Mutating a minibinder against a DUF302 domain-containing protein

The target was a DUF302 domain-containing protein from Agaricomycetes.

Target sequence: MSLSTQIAGAVKDYTAQRVALTSKKSIKDVLAALDVEVNKEGGRANTLRIIANAQTKEELEAGMDELTKGGKLDFVLFATFSHSRWLAIYLGREFPETHVYIIGNPLIAQTMLQHDIAAGLHIPPKLLVTEIEGGKGTTVVFDLPSSVIAVGNNVSPELKKAAEGLDEKLERLVRKVLS

Starting binder sequence: SKYKFDVKEEEVEDGDGLRNISTFIAIDRKTGETHSVRIDLTNYGDDFFYLFFQLFIQYFTYYKDR

Structure prediction before any mutation:
């Protein structure tokens, strides 16, 4: 008896598409490029402050315009964390350097969330940046947003279009930082 | 929100060397009353900075005036 049989009606199956892109570029150089593309330095405290302080649509738009450098950037950094240190302590061996980047843009997010609030499960999107064994390069992994957001038979055309737009922005970002 | 948030970051030299101090600030928009927490984050990365600031914002947004 499968799990979906036991909770039929509460389970929604879908096929996600996981993207893994690799480069000979060092993880240090990839992270430096990524930090520029998500405005880590300029958005350090400012992202949280701007979002928390905005009282109108116009204030949020203006704050995001500043953080995205007049729209030259698609995303800002929300958070990072790493699994490799705690995992090394627990298992008693070294693991590849790895970083999870949580990146996003509320102005993009609202184009999906307004049509399906459950999209919030996958918004803001995450990038996993990991070093290839022996320092031989870097892999960036993410799930294609449309494949985890625009799922099922009755997805609105607006939701599907917005999620596919996010696919394009993420792939473009990752290819740029790996180039 | 009842509060406007800010943060000030500074490097301060003392007997233990150069320190990285963050001051998280909440300002009552109506009265101008200011609440702040000064934290030495010298030995912590940006992940802790984001965590503390987010918790500070959540406290004043949801809990301070309960």
């Amino acid at each position: 008896m499968s799990l979906s049989t036991q909770i039929a009606g509460a389970v929604k199956d879908y096929t996600a598409q996981r993207v893994a892109l690799t480069s000979k570029k060092s993880i240090k150089d990839v992270l430096a490029a990524l930090d520029v593309e998500v405005n880590k330095e300029g958005g350090r405290a400012n992202t949280l402050r701007i979002i928390a302080n905005a009282q109108t649509k116009e204030e949020l738009e203006a704050g995001m315009d500043e953080l995205t450098k007049g729209g030259k950037l698609d995303f800002v950094l929300f958070a990072t964390f790493s699994h490799s240190r705690w995992l090394a302590i627990y298992l008693g061996r070294e693991f590849p350097e790895t970083h999870v980047y949580i990146i996003g843009n509320p102005l993009i997010a609202q184009t999906m969330l307004q049509h399906d609030i459950a999209a919030g499960l996958h918004i803001p999107p995450k990038l996993l940046v990991t070093e290839i064994e022996g320092g031989k390069g870097t892999t960036v992994v993410f799930d294609l947003p449309s494949s985890v957001i625009a799922v099922g038979n009755n997805v609105s055309p607006e939701l599907k279009k917005a999620a596919e737009g996010l696919d394009e922005k993420l792939e473009r970002l990752v290819r740029k930082v790996l180039s | 929100s009842k509060y406007k948030f800010d943060v000030k970051e500074e490097e301060v030299e003392d007997g233990d060397g150069l320190r990285n101090i963050s001051t998280f600030i909440a300002i009552d928009r109506k009265t101008g009353e200011t609440h702040s927490v000064r934290i030495d984050l010298t030995n912590y990365g940006d992940d802790f900075f984001y965590l503390f600031f987010q918790l500070f914002i959540q406290y004043f947004t949801y809990y301070k005036d309960r």

All structures and outcomes described here were predicted by a model, and none was tested by experiment.

Against the starting design, Y50R was predicted to make a far better binder. The tyrosine, on the binder's helix, had rested against target R44. The arginine instead hydrogen-bonded to the backbone of target K40 and L77 and lay against L77, although binder D46 lost its salt bridge to target K40. Arginine carries hydrogen-bond donors at the end of a long, flexible chain, which probably let it reach backbone carbonyls that the ring could not. This mutant became the parent sequence, the best design so far and the basis for further mutation.

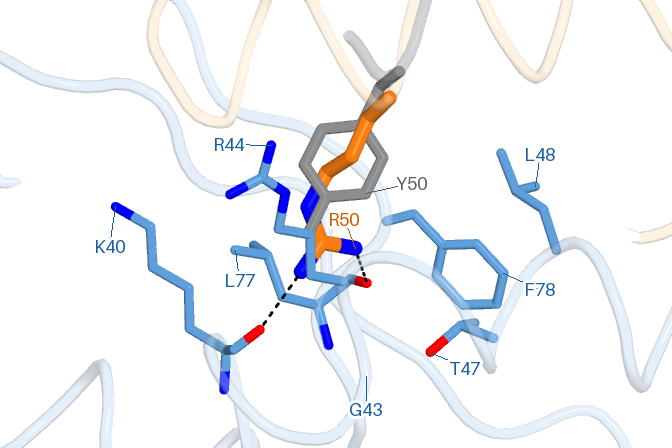
Y50R, with the old side chain in gray, the new one in orange and target residues, including K40, R44 and L77, in blue. Dashes in these pictures mark polar contacts in a single prediction; the description keeps to bonds found in a majority of the models.

Predicted binding after F53A/Q54F/I57L was greatly reduced. In the binder's helix, F53 had covered target L48 and R49, whereas alanine made no lasting contact. Binder L57 still met target L48 but lost the contact that isoleucine had made with A52. The new F54 pressed against target L48, which glutamine had only grazed. That addition apparently could not offset the nonpolar surface lost beside it, and the parent sequence was kept.

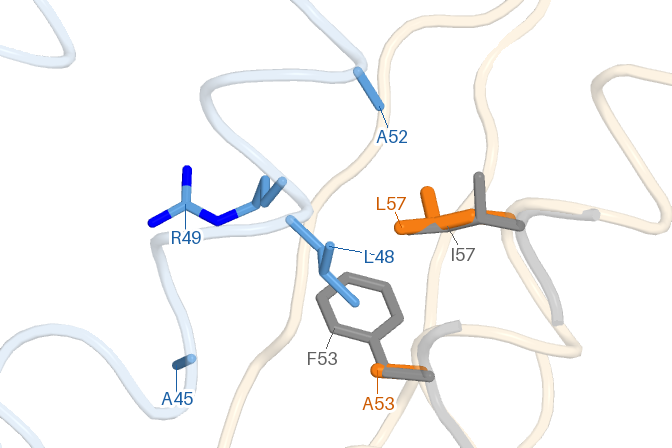
F53A and I57L beside target A45, L48, R49 and A52.

For the D6Y/E9F/D47L mutant, predicted affinity fell far below that of the parent sequence. The model could not place this binder reliably, so only the old contacts offered clues. On the binder's first strand, E9 had formed a salt bridge with target R44 and D6 had brushed target R49, while D47 in the helix had hydrogen-bonded to target T80. Removing these carboxylates plausibly suited an arginine-bearing surface poorly, though no single mutation could be blamed.

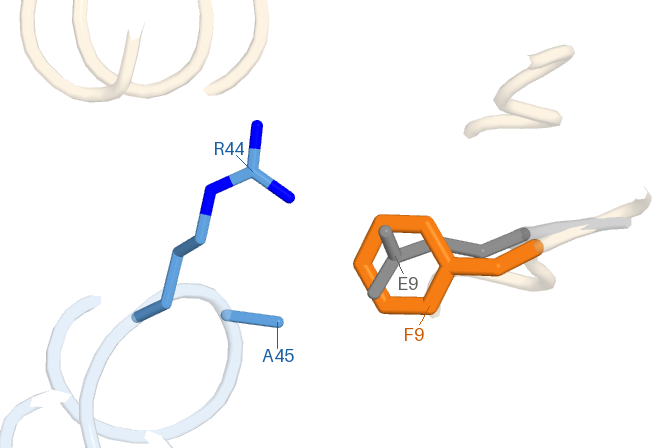
E9F with target R44 and A45.

According to the model, D6A/F53L/Q54Y had little effect on binding. Binder positions 6 and 54 stayed at the fringe of target R49 and L48, respectively. Leucine at binder position 53 gave up the ring's contacts with target L48 and R49 but settled against A45. Unlike alanine, it was perhaps large enough to keep some of the target helix covered. The mutations were not carried forward.

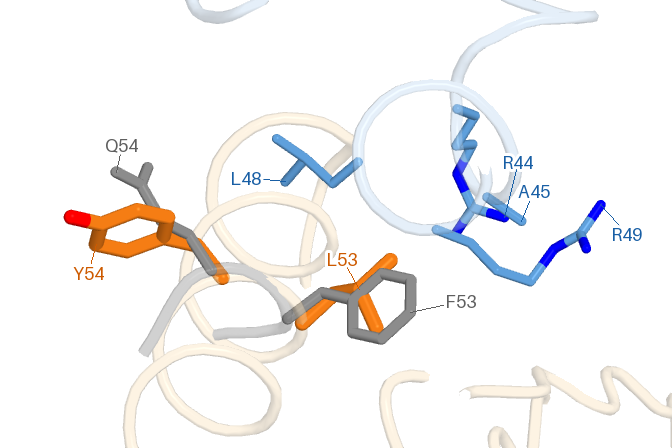
F53L and Q54Y near target R44, A45, L48 and R49.

With F5H/D46V/F49D swapped in, the binder was predicted to be much weaker, and no dependable bound structure emerged. In the parent sequence, F5 on the first strand lay against target A52 and made a backbone hydrogen bond to N53. In the binder's helix, D46 touched target K40, and F49 covered target R44 and A45. Trading both phenylalanines for polar residues may have stripped away important nonpolar contact, although D46V could also have contributed.

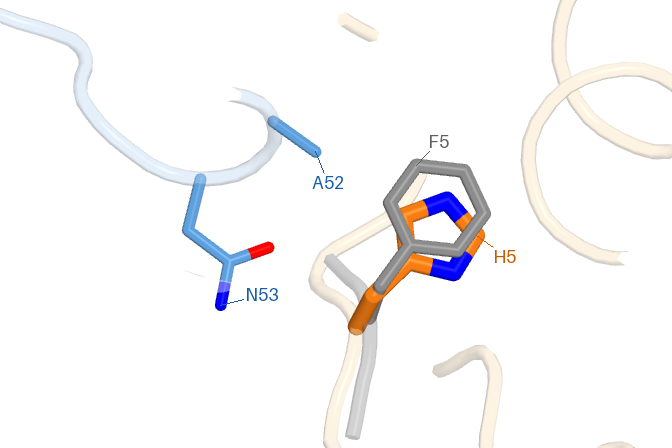
F5H next to target A52 and N53.

Compared with the parent sequence, E9D was predicted to leave binding about the same. Aspartate is one methylene shorter than glutamate, yet it kept the salt bridge to target R44. Elsewhere, binder D6 gained a salt bridge to target R49 and binder F53 reached target A45, with no evident net benefit. Either acid seemed to serve at position 9, and the parent sequence was left as it was.

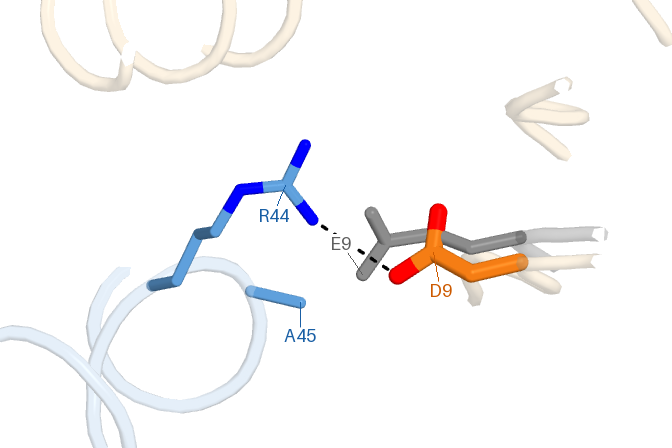
E9D with target R44 and A45.

Modelled binding dropped sharply after V7I/F49W/R50G, and the binder's position on the target became uncertain. Binder V7 had touched target A45, and binder F49 had touched both R44 and A45, so larger residues may have crowded that spot. Glycine at position 50 could not supply the arginine's hydrogen bonds to the target backbone, and it also tends to destabilize helices. These possible causes could not be separated.

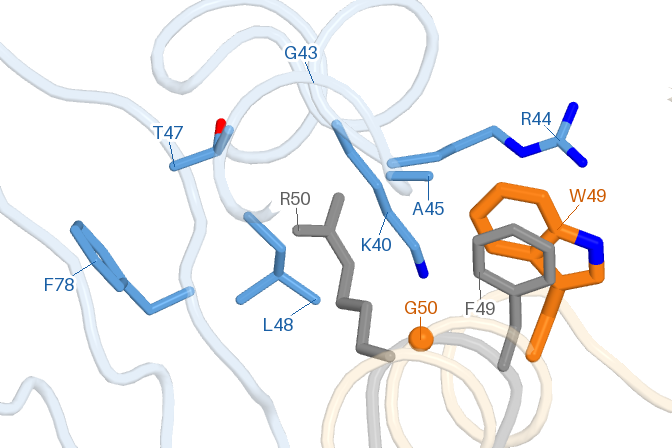
F49W and R50G among target residues including K40, R44, A45 and L48.

The predicted affinity of K4N/D6E/R50F fell relative to the parent sequence. On the binder's first strand, N4 gained a hydrogen bond to target N53, which lysine had scarcely reached, and E6 remained marginal to target R49. Binder F50 lay against target A79 but had no side-chain donors for the backbone of target K40 and L77. Losing those bonds was the likeliest cause, consistent with the earlier comparison of tyrosine and arginine, though R50F was not tried alone.

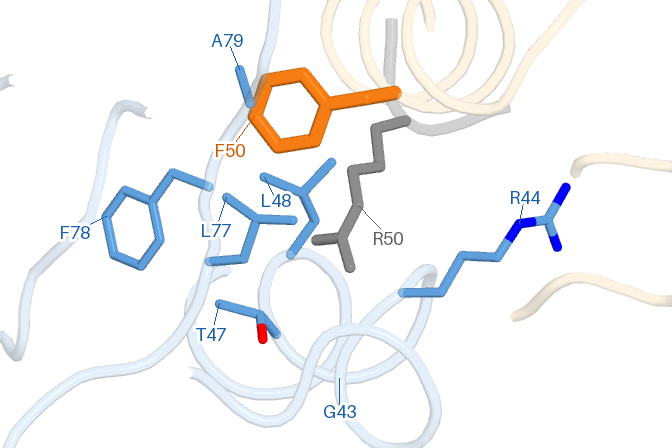
R50F with target residues including R44, L77, F78 and A79.

The model indicated that F5Y/R29E/F49Y diminished binding. Both tyrosines retained the contacts of the phenylalanines they replaced. The visible loss was in a binder loop, where R29 had hydrogen-bonded to the backbone of target N53 and had both bonded to and leaned on target Q55. Glutamate kept only a hydrogen bond to Q55. A carboxylate cannot donate to a backbone carbonyl, which may explain the decline, but a cost from the added hydroxyls was not excluded.

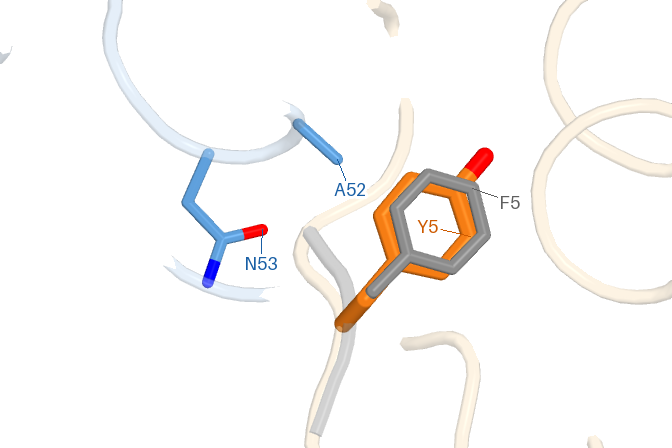
F5Y beside target A52 and N53.

Swapping in E9K gave a far weaker binder in the prediction. The salt bridge to target R44 disappeared, and the lysine placed a positive charge near that arginine. Because this mutation was made alone, it gave direct evidence about position 9. Glutamate and aspartate had been interchangeable, while lysine and the mutant carrying phenylalanine had fared badly, suggesting that negative charge mattered more than length.

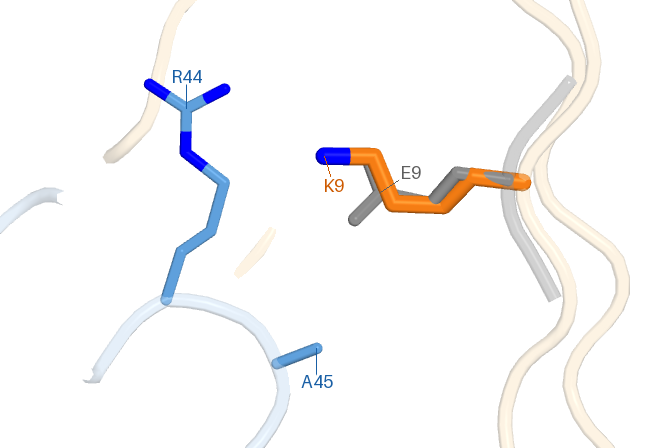
E9K with target R44 and A45.

Against the parent sequence, K4L/E9D/F53W was predicted to yield a better binder. Binder L4 made firm contact with target N53, and D9 kept the salt bridge to target R44. Binder W53 spread across target A45, L48 and R49 and hydrogen-bonded to the backbone of A45, something an indole NH can do and a phenyl ring cannot. The salt bridge from binder D6 to target R49 also reappeared. Since E9D alone had produced that bridge without benefit, the gain probably came from K4L, F53W or both. This mutant became the parent sequence.

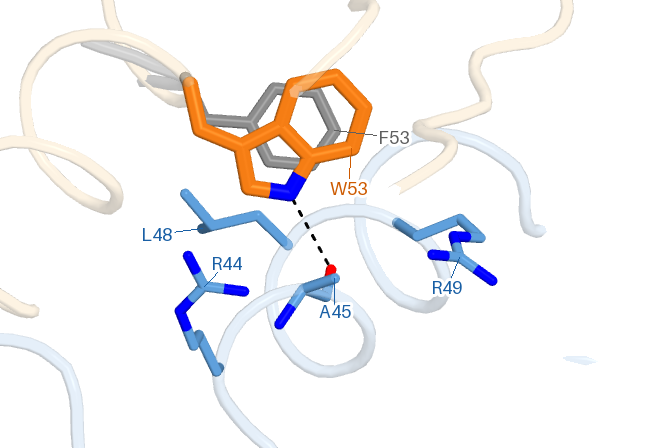
F53W alongside target R44, A45, L48 and R49.

Computed binding was reduced after I57L. Leucine touched target L48 and A52 just as isoleucine had, so the contacts alone did not explain the result. The two residues are the same size but branch at different carbons, and isoleucine may have fitted this patch more closely. The result also suggested that I57L had contributed to the earlier decline of F53A/Q54F/I57L. Isoleucine was retained.

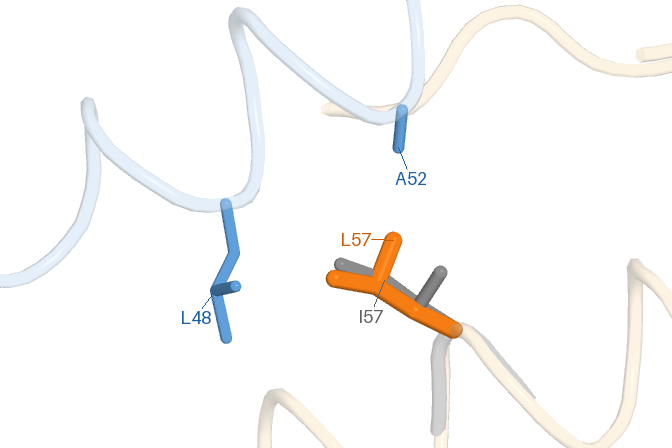
I57L against target L48 and A52.

For the S1A mutant, predicted affinity stayed level. Serine and alanine at the binder's amino terminus each made only glancing contact with target A52 and Q55. The hydroxyl therefore seemed to add little, and the mutation was not adopted.

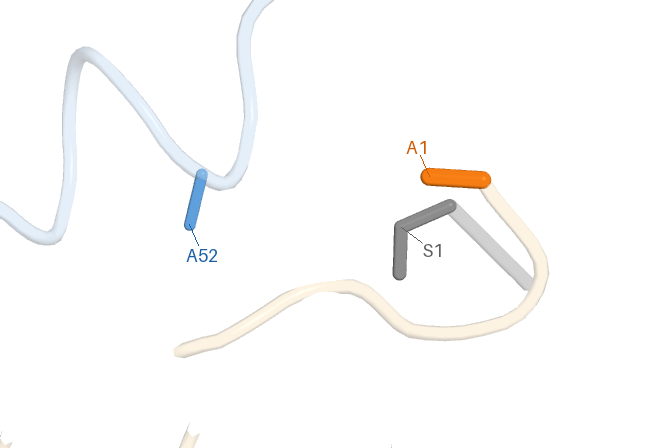
S1A near target A52.

In the model, H35Y had essentially no effect on binding. This position lay on the binder's third strand, and neither ring made sustained contact with the target, which was consistent with the neutral result. The parent sequence kept its histidine.

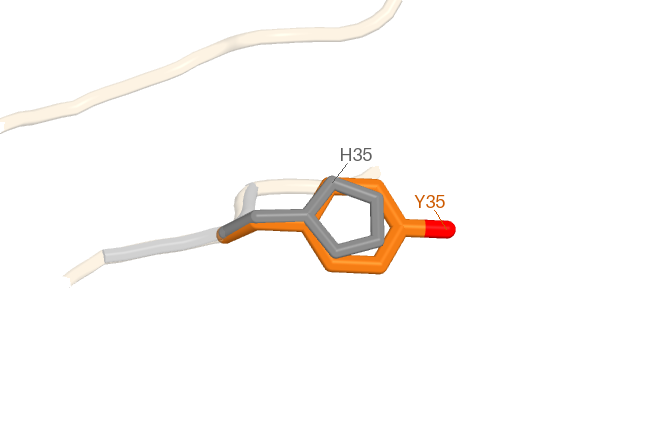
H35Y, with no target residue close enough to be drawn.

With T34V/F48H/Q54A introduced, the binder was predicted to be stronger. Binder positions 34, on the third strand, and 48, in the helix, had no persistent target contact before or after. Binder Q54 had by now come to rest against target L48, and alanine largely withdrew from it. No new contact accounted for the gain. Valine favors strands and alanine favors helices, so an effect on the binder's own fold was possible, but no mutation was isolated. All three were carried into the new parent sequence.

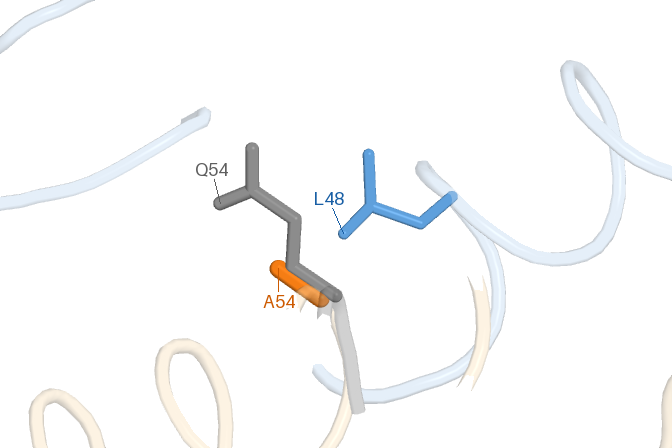
Q54A beside target L48.

Relative to that parent sequence, F5Y/D9E/I57V was predicted to make a poorer binder. Binder Y5 preserved the contacts with target A52 and N53, and E9 preserved the salt bridge to target R44. The smaller V57 still touched target L48 but no longer reached A52. Elsewhere, binder V7 gained contact with target A45, while binder R50 lost contact with target R44. Given the earlier sensitivity of position 57, I57V was a reasonable suspect, although F5Y had now appeared in two mutants with lower predicted affinity.

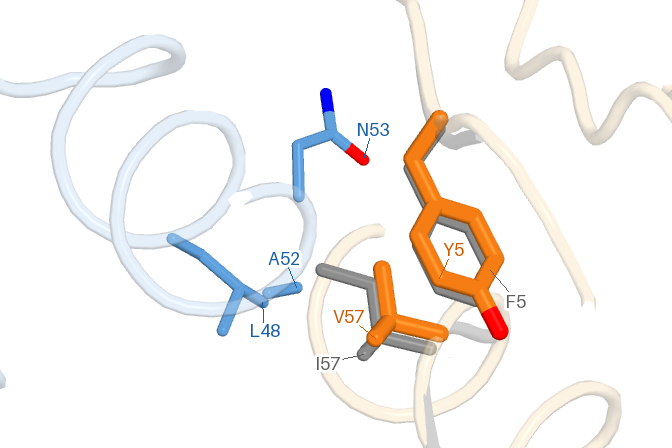
F5Y and I57V with target L48, A52 and N53.

The best design overall was therefore K4L/E9D/T34V/F48H/Y50R/F53W/Q54A. It was predicted to bind far better than the starting design, and its interface was modelled with confidence.

Final binder sequence: SKYLFDVKDEEVEDGDGLRNISTFIAIDRKTGEVHSVRIDLTNYGDDHFRLFWALFIQYFTYYKDR

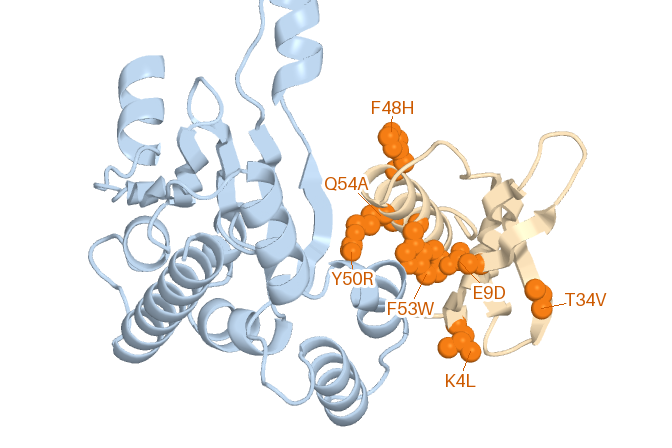
The whole final complex, with the target in pale blue, the binder in pale orange and side chains that differ from the start as orange spheres.

Taken together, the predictions favored a binder that covered the target helix from K40 to N53 with well-fitted nonpolar side chains and paired its arginines with acids. The clearest preferences, each supported by a single mutation, were arginine at binder position 50 to bond with the backbone of target K40 and L77, an acid at position 9 to face target R44, and isoleucine at position 57 against target L48 and A52.

With support only from combined mutations, the predictions also favored a large side chain at binder position 53, tryptophan in the best design, over target A45, L48 and R49. They likewise favored keeping binder F5 against target A52, F49 against target R44 and A45, and R29 to bond with target N53 and Q55. Binder L4 and D6 added contacts with target N53 and R49, respectively, though their individual value was unresolved. The changes to avoid were a positive charge at binder position 9, leucine or possibly valine at 57 and, less certainly, loss of the arginine at 29, alanine at 53 and strongly polar replacements for F5 and F49. Replacing R50 with a ring or glycine was also disfavored.